Researcher: The target is Mitotic-spindle organizing protein 1: MCAHGHPTTDMDALYDLSQLLETGLDRETLAVLIGLTEQGVNPEALAAVVKELRRESAALRAAEAEAAEAEGGS

The starting nanobody, numbered sequentially along its chain, is: QLQLVESGGGLVQAGGSLRLSCTASGRTTPMGWFRQGPGKEREFVALILPSDGAAYYADSVKGRFTISRDNAKNTLYLQMNSLKSEDTAVYYCAAYRVLPGTGDIKQYWGKGTRVTVSS

A model of the two together, with the target as the first chain:
């Protein structure tokens, strides 16, 4: 009988593996991705979402730096 | 803060068509549609990326459903053709954003819009 979960269903173990592979994913992000996989999102779509969101993260950091520069002006 | 508002659900005959809409606030993000049928778990339907418009579909809807987005209106669409009774479900709009500061990915859900396909 196959288990319903993955071979490494422990979130701690999956997170440790993710860190060893240098994915840069935090625990909350990993949980979202696991949930998407369980709901039937295929790996290609999943990888594409992660890439898009990393681009968003870079844009947010740039906007935060700009806002910090402007805080004394308005 | 991302707000998602779905619309377009209703009752339709098998073989018919319906278009769902989801209006999102803020910047464009990866967005998609999921559905939950009576007594079933929520399942993936379709996803679209903002950068190149690439679309991904569940096998059960390929060829019948088309996901698209109007960037000017920040509105996500799902065109559903050749509808079947097994498409009966509450359809949810989903979006994904990176939280400032932490970098965490947050998943946002709309309230859902009900689609009923009668035979």
């Amino acid at each position: 009988m196959c288990a319903h979960g993955h071979p490494t269903t422990d979130m701690d173990a999956l997170y440790d593996l993710s860190q060893l592979l240098e994915t840069g994913l935090d625990r909350e992000t990993l949980a979202v991705l696991i949930g998407l996989t369980e709901q039937g999102v295929n790996p290609e779509a999943l990888a594409a979402v992660v890439k898009e969101l990393r681009r968003e993260s870079a844009a947010l950091r740039a906007a935060e730096a700009e806002a910090a520069e402007a805080e004394g002006g308005s | 803060q991302l707000q998602l508002v779905e619309s377009g659900g209703g009752l339709v005959q098998a073989g018919g068509s319906l278009r769902l809409s989801c209006t999102a606030s803020g910047r464009t993000t990866p967005m998609g549609w999921f559905r939950q049928g009576p007594g079933k778990e929520r399942e993936f339907v379709a996803l679209i990326l903002p950068s190149d418009g690439a679309a991904y579909y569940a096998d059960s809807v390929k060829g019948r459903f088309t996901i698209s987005r109007d960037n000017a209106k920040n509105t996500l669409y799902l065109q559903m053709n050749s509808l079947k009774s097994e498409d009966t479900a509450v359809y949810y709009c989903a979006a994904y954003r990176v939280l400032p500061g932490t970098g965490d990915i947050k998943q946002y859900w709309g309230k859902g819009t009900r689609v009923t396909v009668s035979s």

Modeller: All structures and binding changes here are computed predictions, not laboratory measurements.

Researcher: The first trial makes Y56V and I105T in the binder. Better, worse or a tie?

Modeller: Worse, by prediction. In the starting design, binder Tyr56 rests against target Glu44, Ala45 and Ala48, while binder Ile105 touches target Thr29 and Leu53, with a backbone hydrogen bond to the threonine. The variant has no reliable pose, and neither mutation can be blamed alone. The start remains our template, the best design so far.

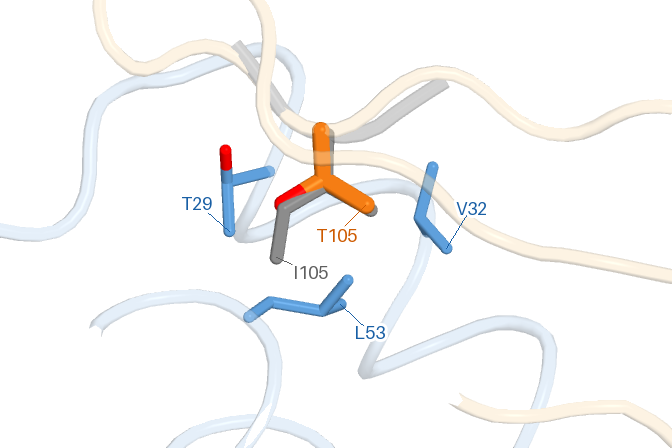
I105T laid onto the earlier pose near target Thr29, Val32 and Leu53, with the old side chain gray, the new one orange and target residues blue. The close-ups each come from a single predicted structure, whose polar contacts are dashed; the text goes by what most predictions agree on, which may be fewer bonds.

Researcher: Are V98Y and I105S predicted to strengthen or weaken binding?

Modeller: Neither, so the template stays. Binder Val98 lies along target Leu53, Glu56, Ser57 and Leu60; tyrosine instead meets target Glu28 and Leu53 and hydrogen-bonds to Asp26. Binder Ser105 makes no lasting contact. Gains and losses may cancel.

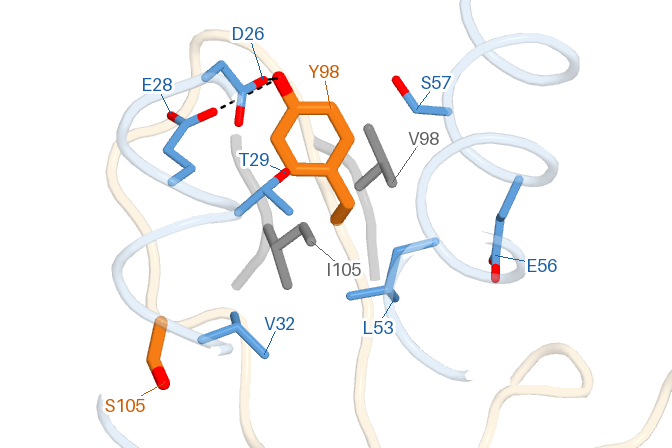
V98Y and I105S with target Asp26, Glu28, Thr29, Leu53 and Glu56.

Researcher: Would you expect Y56L with V98L to bind less well than the template?

Modeller: Yes, weaker binding is expected. The variant cannot be placed with confidence, so its contacts are unknown. Losing the broad ring of binder Tyr56 is again a suspect, though V98L may contribute.

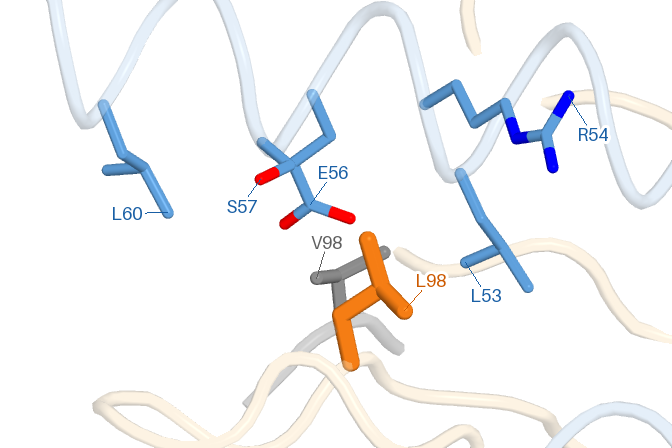
V98L beside target Leu53, Glu56, Ser57 and Leu60.

Researcher: Up, down or flat: binding after D104L?

Modeller: Flat, as modelled. Binder Asp104 sits near the negative charges of target Asp26 and Glu28. Leucine removes that like-charge pairing and leans on target Asp26, but apparently this is not enough to help.

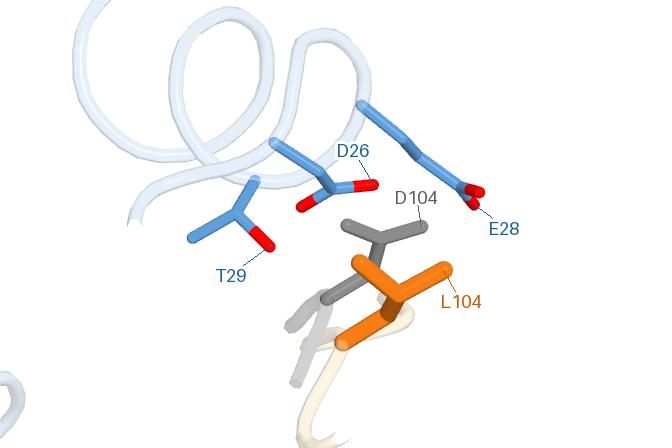
D104L near target Asp26, Glu28 and Thr29.

Researcher: Is L49Y with R97S likely to strengthen binding?

Modeller: No, predicted binding is far weaker. Binder Leu49 nestles against target Ala48, Val49 and Glu52, while binder Arg97 only grazes target Glu56. Tyrosine may be too bulky for that helix surface, but with paired mutations and no dependable pose, this is conjecture.

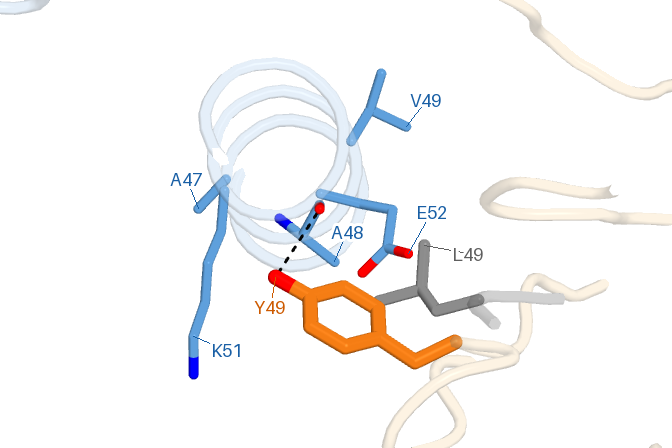
L49Y beside target Ala48, Val49 and Glu52.

Researcher: How would you tag R97H with I105F: better, worse or tie?

Modeller: A predicted tie. Binder His97 skims target Glu56, as arginine does. Binder Phe105 extends its reach to target Val32 and Leu33 but loses the backbone hydrogen bond to Thr29, perhaps an even trade.

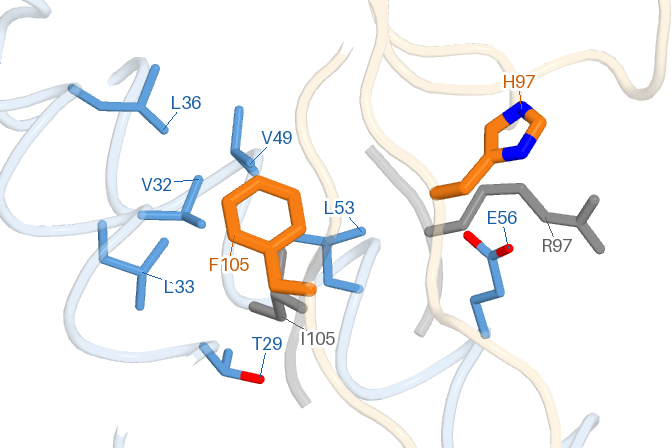
I105F and R97H with target Thr29, Val32, Leu33, Leu53 and Glu56.

Researcher: Do Y96L and I105V strengthen or weaken predicted binding?

Modeller: They strengthen it in the prediction, and this becomes the template. Binder Tyr96 touches target Val32, Leu36 and Leu53, whereas leucine keeps only Leu53. Binder Val105 still meets target Thr29 and Leu53, without the backbone bond. Elsewhere, binder Arg42 gains a hydrogen bond to target Gln39. Smaller nonpolar side chains may let the binder settle better, but neither mutation earns separate credit.

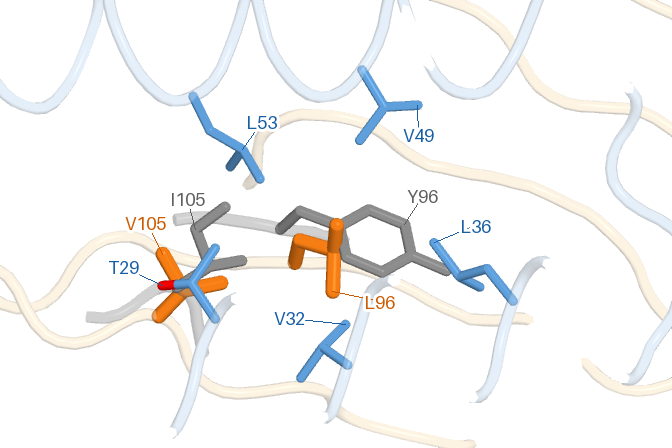
I105V and Y96L with target Thr29, Val32, Leu36 and Leu53.

Researcher: Would you anticipate weaker binding from L47S with L49D?

Modeller: No, comparable binding is anticipated, and the template stands. Binder Leu47 contacts target Val49, while serine only brushes target Ala45. Of its leucine's partners, binder Asp49 retains just target Ala48. The contacts do not explain why losing this nonpolar packing costs so little.

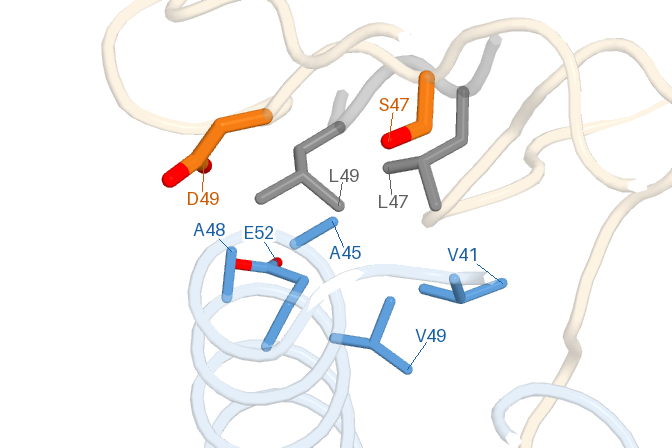
L49D and L47S with target Ala45, Ala48, Val49 and Glu52.

Researcher: Does binding go up, down or stay flat after Y56P?

Modeller: Down, by prediction. Binder Tyr56 covers target Glu44, Ala45 and Ala48, but proline reaches only Ala45. This lone mutation supports the idea that a broad ring suits the small alanines on this helix, although proline may also strain the binder's backbone.

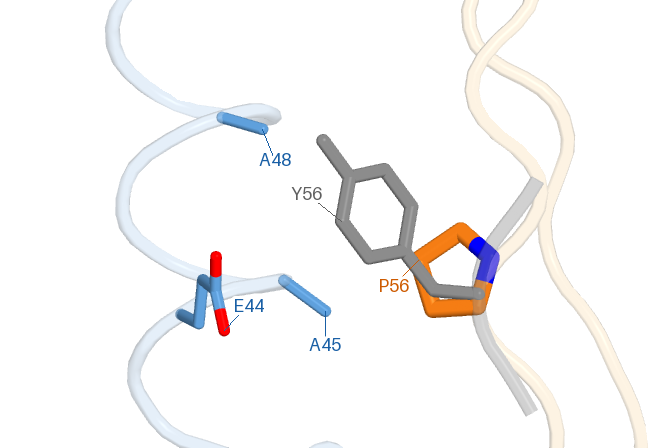
Y56P facing target Glu44, Ala45 and Ala48.

Researcher: Is P50R likely to strengthen binding?

Modeller: Yes, it is predicted to, and it joins the template. Binder Pro50 simply rests on target Glu52, whereas binder Arg50 makes a backbone hydrogen bond to it. Binder Pro30 also gains contact with that glutamate. Proline lacks a backbone NH, so the benefit may owe more to the backbone than to arginine's charge.

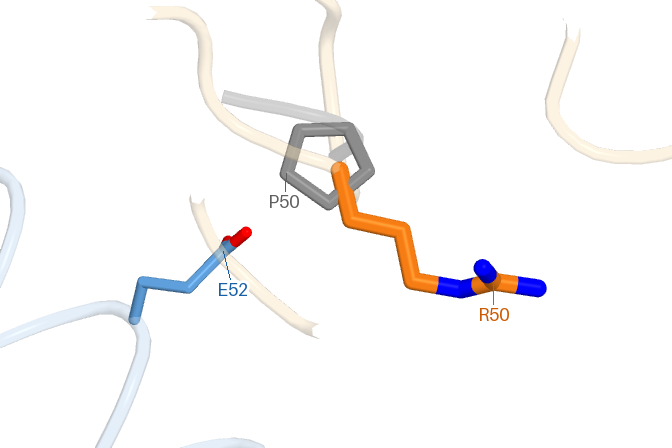
P50R beside target Glu52.

Researcher: Better, worse or tie for D104S with Q107I?

Modeller: Better, as computed, and both are carried forward. Binder Ser104 hydrogen-bonds to target Asp26, replacing a like-charge pairing, and binder Val105 gains a backbone bond to target Thr29. Binder Ile107 touches target Val32 as glutamine does, but with a more hydrophobic surface. Since D104L is neutral, serine's hydrogen bond may matter more than charge removal, though Q107I could equally be responsible.

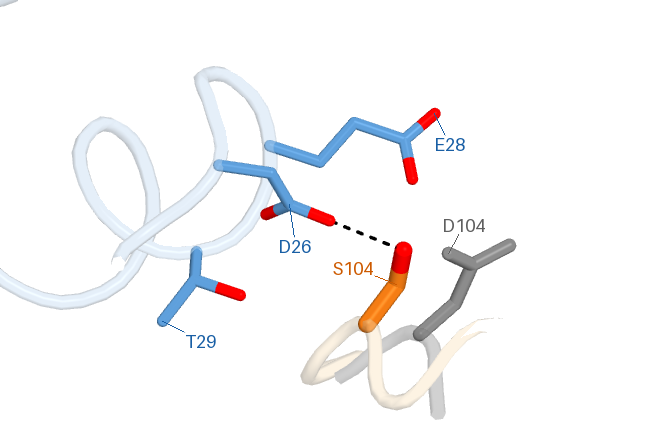
D104S near target Asp26, Glu28 and Thr29.

Researcher: Are P30G and V105Y predicted to strengthen or weaken binding?

Modeller: They are predicted to weaken it greatly. Binder Pro30 sits against target Val49 and Glu52; glycine holds neither, and binder Arg50 loses its backbone bond to that glutamate. Binder Tyr105 keeps valine's partners but not its backbone bond to target Thr29. A looser loop, an oversized ring or both could be the cause.

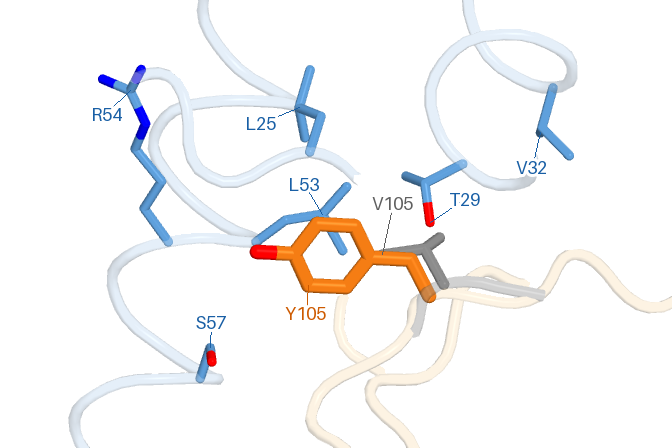
V105Y among target Thr29, Val32 and Leu53.

Researcher: Should we expect A55T to bind less well than the template?

Modeller: No, similar binding is expected. Neither alanine nor threonine at binder position 55 consistently reaches the target, which probably explains it.

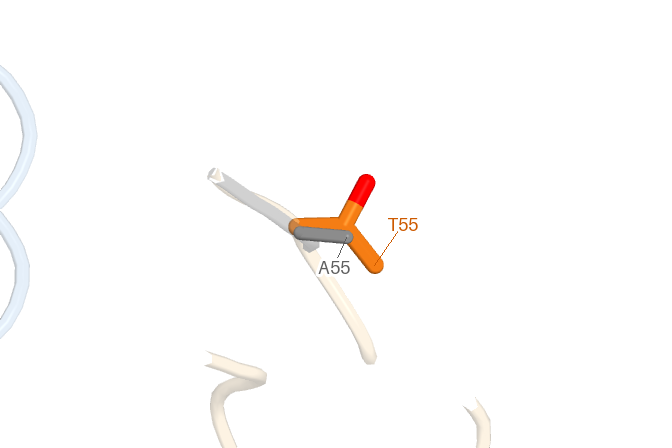
A55T, with no target residue near enough to be drawn.

Researcher: Up, down or flat after the binder mutations T29D and K106H?

Modeller: Predicted binding is flat. Binder Thr29 touches target Glu56, and aspartate keeps that contact while bringing a like charge close. Binder Lys106 has no stable partner, but histidine hydrogen-bonds to target Glu28. The new bond and the repulsion may offset each other.

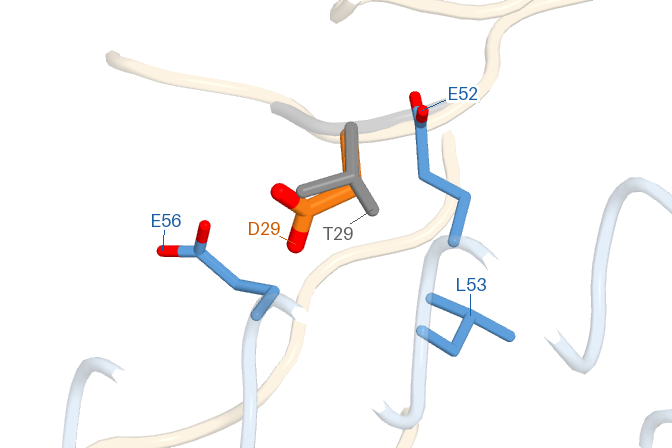
Binder T29D near target Glu52, Leu53 and Glu56.

Researcher: Is V98N likely to improve binding?

Modeller: No, it is predicted to be neutral. Binder Asn98 keeps target Glu56, gives up valine's contacts with target Ser57 and Leu60, and hydrogen-bonds to the backbone of target Leu53. That polar bond may compensate for the lost packing.

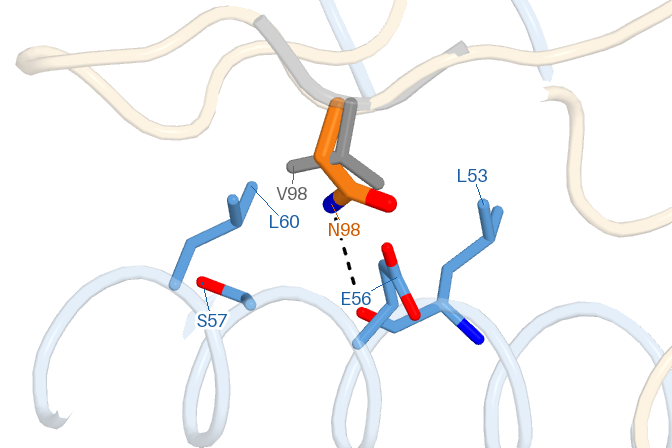
V98N beside target Leu53, Glu56, Ser57 and Leu60.

Researcher: And V98M with K106H: better, worse or tie?

Modeller: Worse, as modelled. Binder Met98 adds target Leu53 to valine's partners, and binder His106 again hydrogen-bonds to target Glu28. These added contacts leave the decline unexplained.

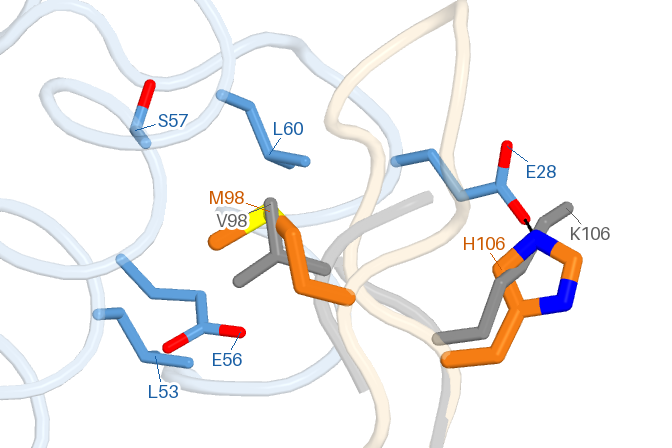
V98M and K106H with target Glu28, Leu53, Glu56, Ser57 and Leu60.

Researcher: Which design ranks highest overall?

Modeller: The template carrying P50R, Y96L, D104S, I105V and Q107I. Its predicted binding is far better than the start's, with moderate confidence in the modelled interface. Its sequence is: QLQLVESGGGLVQAGGSLRLSCTASGRTTPMGWFRQGPGKEREFVALILRSDGAAYYADSVKGRFTISRDNAKNTLYLQMNSLKSEDTAVYYCAALRVLPGTGSVKIYWGKGTRVTVSS

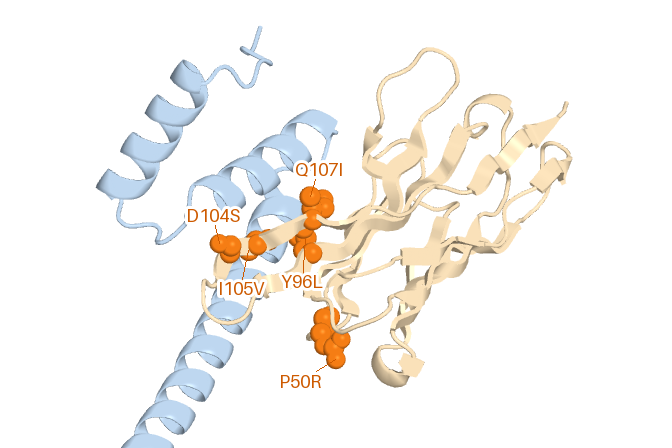
The whole final complex, with the target pale blue, the binder pale orange and side chains that differ from the start as orange spheres.

Researcher: What does this target want from a binder?

Modeller: The predictions favor nonpolar cover for its helices and hydrogen bonds to its acidic residues. Binder Tyr56 has the clearest case for staying, since every variant replacing it fares worse. Target Glu52 is a hub, with binder Pro30 against it and binder Arg50 and Ser51 hydrogen-bonded to it. Binder Phe34 and Phe44 cover the region around target Gln39 and Val41, though no trial varies them.

Compact aliphatic side chains are favored at binder positions 96, 105 and 107, facing target Leu53, Thr29 and Val32, along with a small polar one at binder 104 beside target Asp26. These preferences come from paired mutations. At binder 98, nothing tried beats valine, and the binder's leucines at 47 and 49 appear replaceable by small polar residues.

The predictions argue against proline at binder 50 and, most strongly, against L49Y with R97S and P30G with V105Y. Both pairs put a large ring in place of an aliphatic side chain, though their partner mutations may share the blame.